# Fitting an antibody to a serine- and arginine-rich loop

An arginine flanked by serine and methionine stands out in a long loop of the target, a bacterial 4-fold beta flower domain-containing protein. This loop and a neighboring patch containing tyrosines form the site for an antibody Fv. However plausible they seem, all structures and binding effects here are computed, not measured.

Target sequence: MRLVHLHLKRSVMSNELNPFPENEITPFYDSSGHALFYLHSDGKYFYHYDGTPIAYLYNHQCIISYLGQYLGWLHNGSIIDYKNGRYAFFTSHSSDGVSRPGRKSKPSRSSRQSRPAESSRMSRPSRPSRSSGWSENSNMTFFPNY

Starting antibody: VH: QVQLQQSDAELVKPGASVKISCKASGYTFTRHEMHWAKQKPEQGLEWIGYIDPYFGNTKYNEKFKGKATLTADKSSSTAYMQLNSLTSEDSAVYFCKRNHSGHWGQGTTLTVSS VL: DIQMTQSPASLSVSVGETVTITCRASENIRKLLAWYQQKQGKSPQLLVYAASKLADGVPSRFSGSGSGTQYSLKINSLQSEDFGSYYCQHFLGAPFTFGGGTRLEIK

The two are predicted to dock like this:
Amino acid sequence: MRLVHLHLKRSVMSNELNPFPENEITPFYDSSGHALFYLHSDGKYFYHYDGTPIAYLYNHQCIISYLGQYLGWLHNGSIIDYKNGRYAFFTSHSSDGVSRPGRKSKPSRSSRQSRPAESSRMSRPSRPSRSSGWSENSNMTFFPNY
Amino acid sequence: QVQLQQSDAELVKPGASVKISCKASGYTFTRHEMHWAKQKPEQGLEWIGYIDPYFGNTKYNEKFKGKATLTADKSSSTAYMQLNSLTSEDSAVYFCKRNHSGHWGQGTTLTVSS
Amino acid sequence: DIQMTQSPASLSVSVGETVTITCRASENIRKLLAWYQQKQGKSPQLLVYAASKLADGVPSRFSGSGSGTQYSLKINSLQSEDFGSYYCQHFLGAPFTFGGGTRLEIK
Repeated sequence: MRLVHLHLKRSVMSNELNPFPENEITPFYDSSGHALFYLHSDGKYFYHYDGTPIAYLYNHQCIISYLGQYLGWLHNGSIIDYKNGRYAFFTSHSSDGVSRPGRKSKPSRSSRQSRPAESSRMSRPSRPSRSSGWSENSNMTFFPNY
Repeated sequence: QVQLQQSDAELVKPGASVKISCKASGYTFTRHEMHWAKQKPEQGLEWIGYIDPYFGNTKYNEKFKGKATLTADKSSSTAYMQLNSLTSEDSAVYFCKRNHSGHWGQGTTLTVSS
Repeated sequence: DIQMTQSPASLSVSVGETVTITCRASENIRKLLAWYQQKQGKSPQLLVYAASKLADGVPSRFSGSGSGTQYSLKINSLQSEDFGSYYCQHFLGAPFTFGGGTRLEIK
């Protein structure tokens, strides 16, 4: 077997692991390119730019509300919506998938509020088939209780 | 339908360890956290911790850190709780329960006697 | 840790009566609360989840209510099979503590 075939036959790297560098914030953009929220530099906690804690990243992969709901999962640097399998948000690390608009200027970050307690996680849902196209929830309605 | 079948009652000496099993059937084992609780005779319930069988993540009540170790075997759909350095205070009925549902195991009675 | 204070600790009542059992949480638990029934020598059984939603197969004489820090389980027209122990449990953040229990006995 040739070296090229060995390279092509290697296992697909996990597209669902957090690709974001530690010690940097990561802005998340909606389907129109507006920066709505960010992943804090700890690589775990999501905040709206007004400082509100809105969700956390579970096992480097799943976006969970503080009410314990599975909201989405990471795929190639984007968030996929658990409700419909469509793209909810993207980053500068996003690749493949849906056509992405240009990223607009980020808002100023307000001071982060204290995080609430994490509720017991609900049952992990079956994933809908991932599909091209933007979720109708590519906005802050994605996050319950924001 | 959904069943959580726990291992038989144990009678052990102080200082020993025990491993209690909880075999799940009738549902997709890896989609639900498995929780554990302790109940002393004629007393209330204490939450011990959980395991996520899909990712292997655990969370413990601080009171049980070092006492309990939670594991899961996906291939047998079985969750386990090991209790170490047993004392008479560990004598209780131990339950597994599926998170966010009404499904509990039948309980495993542990008696620690010198 | 969120503490759950359940009352009364015990109650002696007759078939046909109506009872209310309460749980007070040390902080707002956002209706993330379940109620369980436990018969002697058996495992607990879910009655109510999300503070007010009746579990499948549970008779309509059971109802849950409350918000914030105050929650109640109400049993209308007690039946002989309703005697046993009752517990609440919250689900807002680990540890997911239980109330101390209420023993419901026949008078």

HC and LC mark the antibody's heavy and light chains, each numbered sequentially. Initially, the HC loops meet target Tyr58, Asn59, Cys62 and the stretch from Ser120 to Ser126, while the third LC loop meets target Ser119 and Ser120. Each mutant is built on and compared with the current lead, the best design so far.

## 1. LC Leu92

The mutant with asparagine in place of LC Leu92 looks like a large improvement in predicted binding and becomes the lead. Both side chains only graze target Ala117 and Glu118, so direct contacts explain little. Nearby, LC Arg30 gains a hydrogen bond to the target Ala117 backbone, and the LC Phe91 backbone switches its bond from target Ser120 to Ser119. A small polar residue may help this region settle.

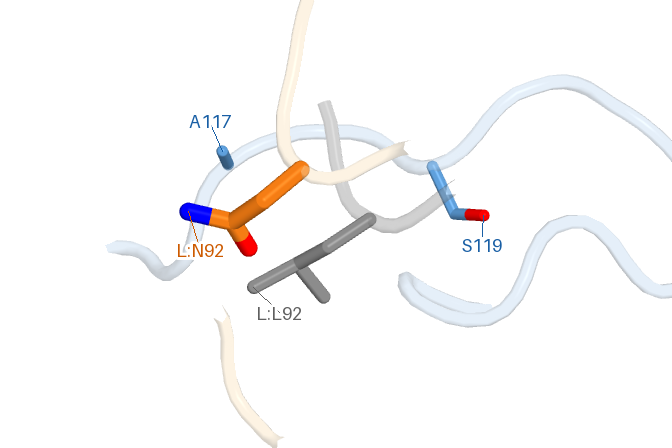
Asparagine in place of LC Leu92, with the old side chain gray, the new one orange, and target Ala117 and Ser119 blue. Here and below, any dashes link polar atoms that lie close in one sampled model; a bond that most other predictions lack is treated as absent in the text.

## 2. HC Tyr54

With threonine in place of HC Tyr54, the antibody is predicted to be an inferior binder. Packing against target Arg124 gives way to a hydrogen bond, and HC Phe55 loses contact with target Gln61 and Cys62. A broad ring probably supports the long arginine better, and tyrosine stays.

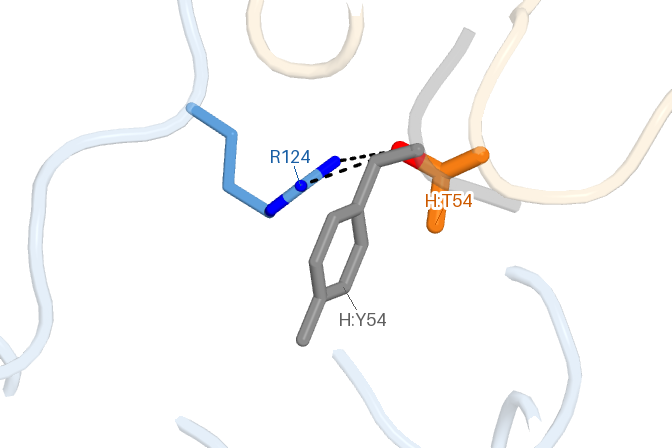
Threonine in place of HC Tyr54, beside target Arg124.

## 3. HC Tyr50

Phenylalanine in place of HC Tyr50 makes no clear difference to modelled binding. Removing the hydroxyl removes a hydrogen bond to target Arg121, which the ring now hardly reaches. That bond may be dispensable, or offset by new LC bonds to the backbone of target Tyr66 and Ser120. The lead is unchanged.

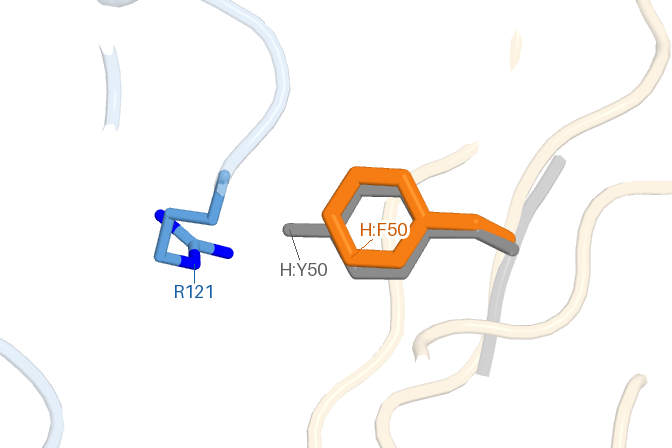
Phenylalanine in place of HC Tyr50, beside target Arg121.

## 4. LC Phe96

The mutant with proline in place of LC Phe96 is expected to bind far less tightly than the current lead. Phenylalanine rests against target Ser120, whereas the mutant has no reliable modelled placement. Proline may both remove a supporting surface and distort the loop, so it is dropped.

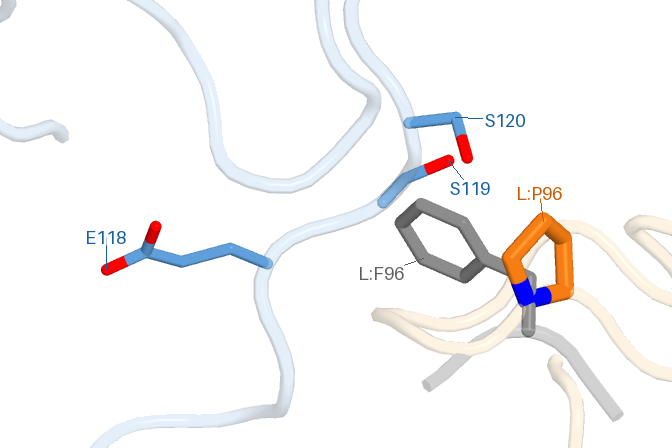
Proline in place of LC Phe96, with target Glu118, Ser119 and Ser120.

## 5. LC Arg30

Leucine in place of LC Arg30 looks like a step backward in predicted binding. Arginine lies against target Pro116 and hydrogen-bonds to the target Ala117 backbone; leucine merely brushes target Leu67. Reach and a hydrogen-bond donor both seem useful here, and arginine stays.

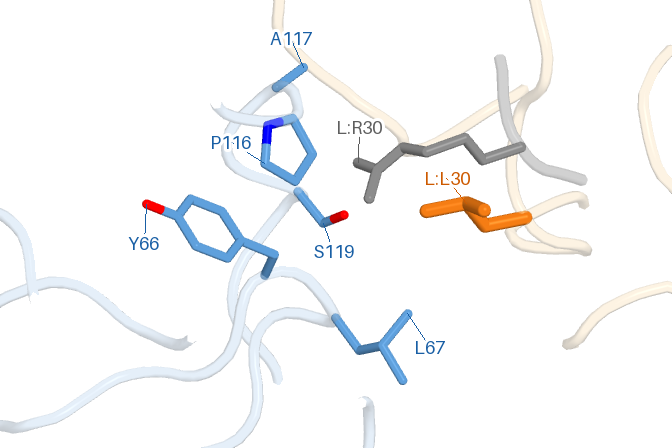
Leucine in place of LC Arg30, with target Leu67, Pro116 and Ala117.

## 6. HC Arg31 and LC Phe91

With glutamine in place of HC Arg31 and tyrosine in place of LC Phe91, the antibody is predicted to be a superior binder. Glutamine keeps the hydrogen bonds to target Arg124 and Ser126, gives up packing on Ser126 and adds a bond to the Arg124 backbone. It also removes a positive charge beside that arginine. Tyrosine adds packing and a backbone bond with target Ser120. Neither mutation can be credited alone, and both enter the lead.

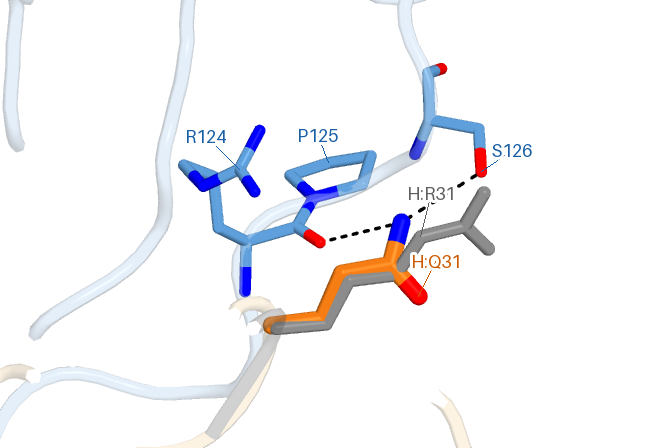
Glutamine in place of HC Arg31, with target Arg124, Pro125 and Ser126.

## 7. HC Asn57

Aspartate in place of HC Asn57 brings a loss in computed affinity and is not kept. Both residues hydrogen-bond to target Tyr58 and Asn59 and lie against Tyr58, so local contacts do not explain the result. A charge may be costly beside these neutral partners, and hydrogen bonds to target Ser119 and Ser120 disappear elsewhere.

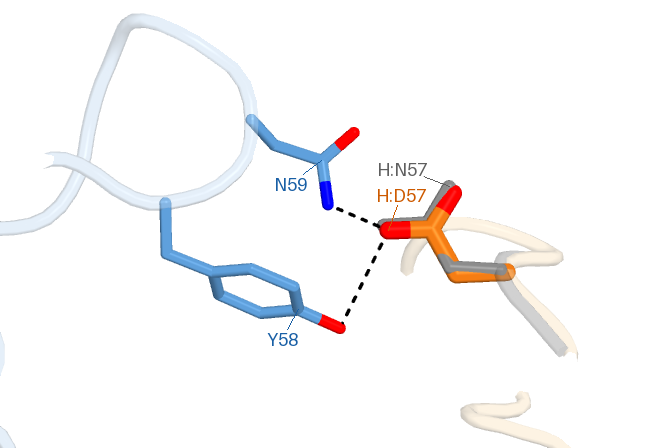
Aspartate in place of HC Asn57, with target Tyr58 and Asn59.

## 8. HC Ser101

The mutant with proline in place of HC Ser101 is expected to bind more tightly, and it becomes the lead. Neither residue touches the target consistently. Elsewhere, LC Leu32 gains packing on target Ser119 while two hydrogen bonds are lost, leaving no clear explanation. Proline may stiffen the third HC loop in a useful shape.

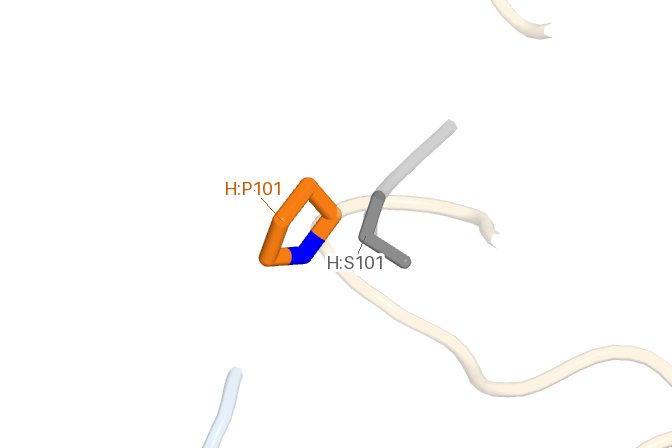
Proline in place of HC Ser101, with no target residue close enough to draw.

## 9. HC Asp52 and LC Asn92

Leucine in place of both HC Asp52 and LC Asn92 looks like a long step backward in predicted binding. No dependable complex emerges, and the pair is discarded. Leucine cannot reproduce aspartate's hydrogen bond to target Tyr58, but the LC mutation also undoes the first mutant's gain, so the cost of losing that bond is uncertain.

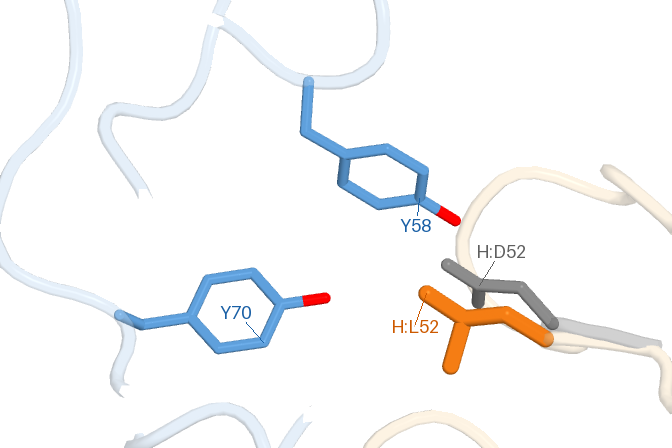
Leucine in place of HC Asp52, laid onto the earlier design's pose, with target Tyr58 and Tyr70.

## 10. HC His32 and HC His100

With tyrosine in place of HC His32 and isoleucine in place of HC His100, the antibody is predicted to be a far inferior binder. Tyrosine preserves packing on target Ser123. Isoleucine only skims that serine, losing histidine's hydrogen bond to target Ser120 and its packing on Ser120 and Met122. This points toward position 100, though neither mutation is tested alone. Both histidines stay.

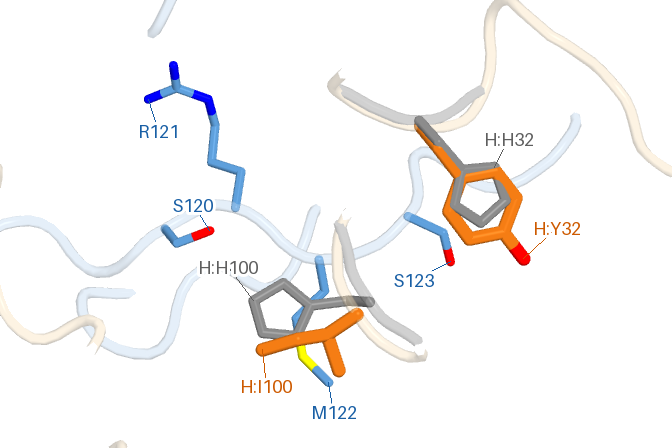
Isoleucine in place of HC His100 and tyrosine in place of HC His32, with target Ser120 through Ser123.

## 11. HC Glu33

Valine in place of HC Glu33 causes a large loss in predicted binding, leaving the antibody's position on the target uncertain. Glutamate forms a salt bridge with target Arg121, which a short, uncharged side chain cannot do. This charge pair probably anchors the target loop, and it is retained.

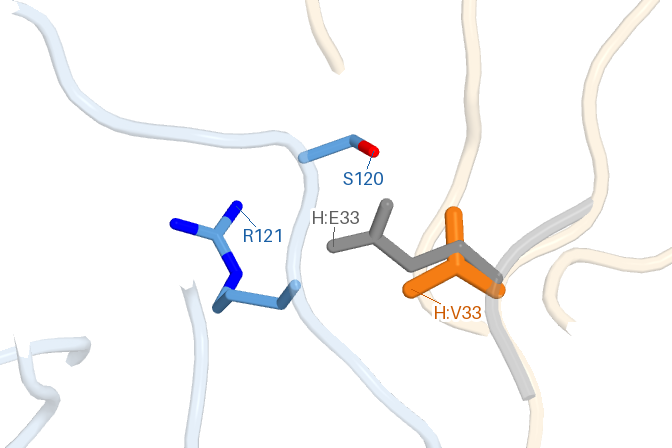
Valine in place of HC Glu33, laid onto the earlier design's pose, with target Ser120 and Arg121.

## 12. HC Tyr54 and LC Asn92

The mutant with glutamate in place of HC Tyr54 and valine in place of LC Asn92 is expected to bind less tightly than the current lead. Glutamate keeps packing on target Arg124 and adds a salt bridge, while valine makes a backbone bond with target Ser119. However, HC Gln31 loses part of its hold on target Arg124, and HC Phe55 leaves target Cys62. Either mutation could be responsible, and neither is kept.

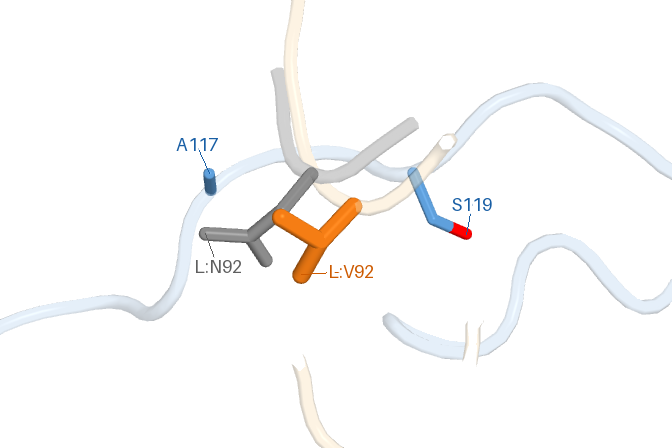
Valine in place of LC Asn92, with target Ala117 and Ser119.

## 13. LC Leu32

Serine in place of LC Leu32 looks like a wash in modelled binding. Packing on target Leu67 and Ser119 is traded for a hydrogen bond to Ser119. LC Arg30 picks up contacts with both, perhaps compensating, though it releases target Tyr66. The lead keeps leucine.

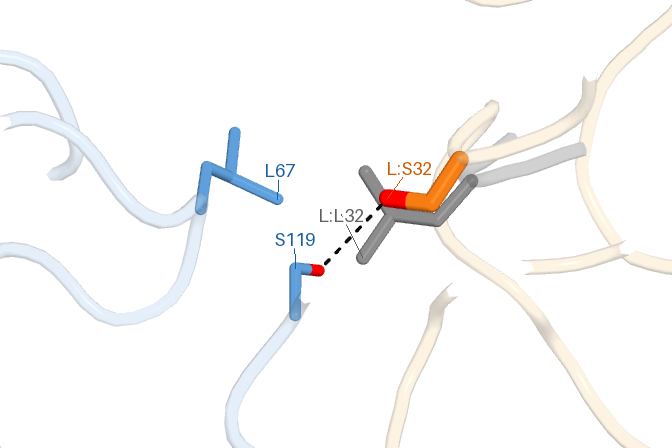
Serine in place of LC Leu32, with target Leu67 and Ser119.

## 14. HC Tyr54 and LC Tyr91

With phenylalanine in place of HC Tyr54 and histidine in place of LC Tyr91, the antibody is predicted to be a weaker binder. Phenylalanine still rests on target Arg124. Histidine adds hydrogen bonds to target Ser119 and Ser120 and packs against Ser120, which HC His100 stops doing. These contacts do not reveal which mutation is costly, and both tyrosines remain.

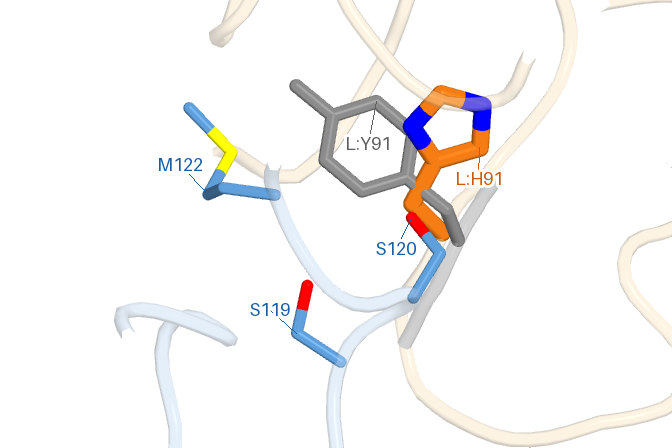
Histidine in place of LC Tyr91, with target Ser119, Ser120 and Met122.

## 15. LC Asn92

Arginine in place of LC Asn92 lowers computed affinity and is set aside. It gains a backbone bond with target Ser119, but LC Arg30 loses its bonds to the backbone of target Tyr66 and Ala117. A second long, positive side chain may displace the first.

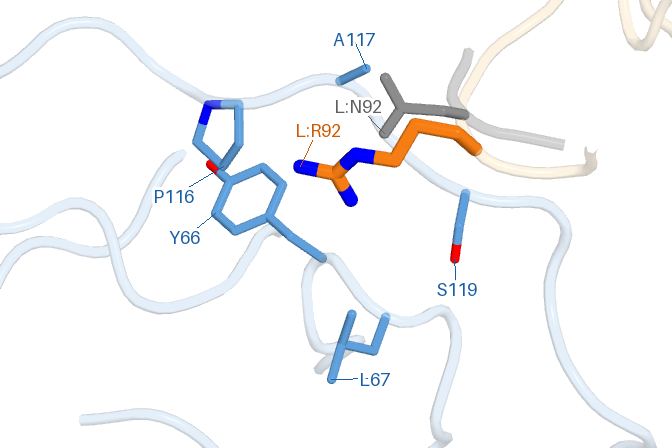
Arginine in place of LC Asn92, with target Tyr66, Ala117 and Ser119.

## 16. LC Arg30 and LC Leu32

The mutant with tyrosine in place of LC Arg30 and methionine in place of LC Leu32 is expected to bind less tightly, so the lead stands. Tyrosine makes no lasting contact, forfeiting arginine's hold on target Tyr66, Pro116 and Ala117. Methionine touches target Ser119 but not Leu67. The fifth mutant suggests that losing arginine matters, though methionine may contribute.

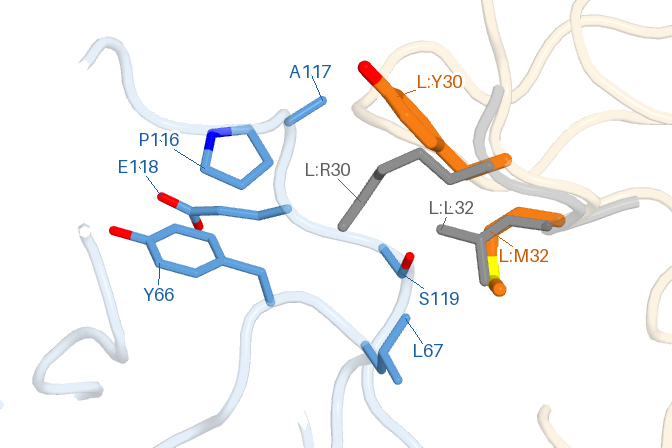
Tyrosine in place of LC Arg30 and methionine in place of LC Leu32, with target Tyr66, Leu67, Pro116, Ala117 and Ser119.

## The resulting design

The best design is the eighth mutant, carrying HC Gln31, HC Pro101, LC Tyr91 and LC Asn92. It has a confidently modelled interface and is predicted to bind far better than the starting antibody.

Final antibody: VH: QVQLQQSDAELVKPGASVKISCKASGYTFTQHEMHWAKQKPEQGLEWIGYIDPYFGNTKYNEKFKGKATLTADKSSSTAYMQLNSLTSEDSAVYFCKRNHPGHWGQGTTLTVSS VL: DIQMTQSPASLSVSVGETVTITCRASENIRKLLAWYQQKQGKSPQLLVYAASKLADGVPSRFSGSGSGTQYSLKINSLQSEDFGSYYCQHYNGAPFTFGGGTRLEIK

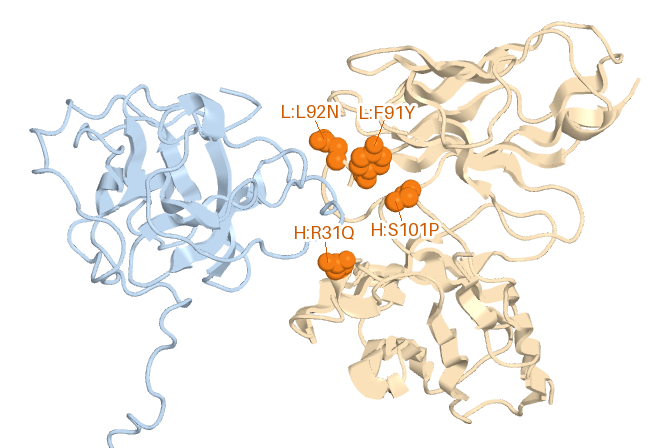
The final complex, with the target pale blue, the antibody pale orange and side chains that differ from the start as orange spheres.

## What this target wants

The predictions favor an acidic HC Glu33 opposite target Arg121, an aromatic LC Phe96 against target Ser120, and a long donor, LC Arg30, reaching the backbone of target Tyr66 and Ala117. They also favor HC Tyr54 against target Arg124 and neutral HC Asn57 beside target Tyr58. Support for HC His100 at target Ser120 and Met122, HC Asp52 at target Tyr58, and HC Gln31 with LC Tyr91 comes only from paired mutations.

Residues with little direct contact matter too: the models prefer small, polar asparagine at LC 92 and rigid proline at HC 101, while HC 50 and LC 32 tolerate some change. They argue against replacing the charged anchors with hydrophobic residues, putting proline at LC 96, or adding charge at HC 57 or LC 92. An extra hydrogen bond or salt bridge is no assurance of better predicted binding, especially when neighboring contacts are lost.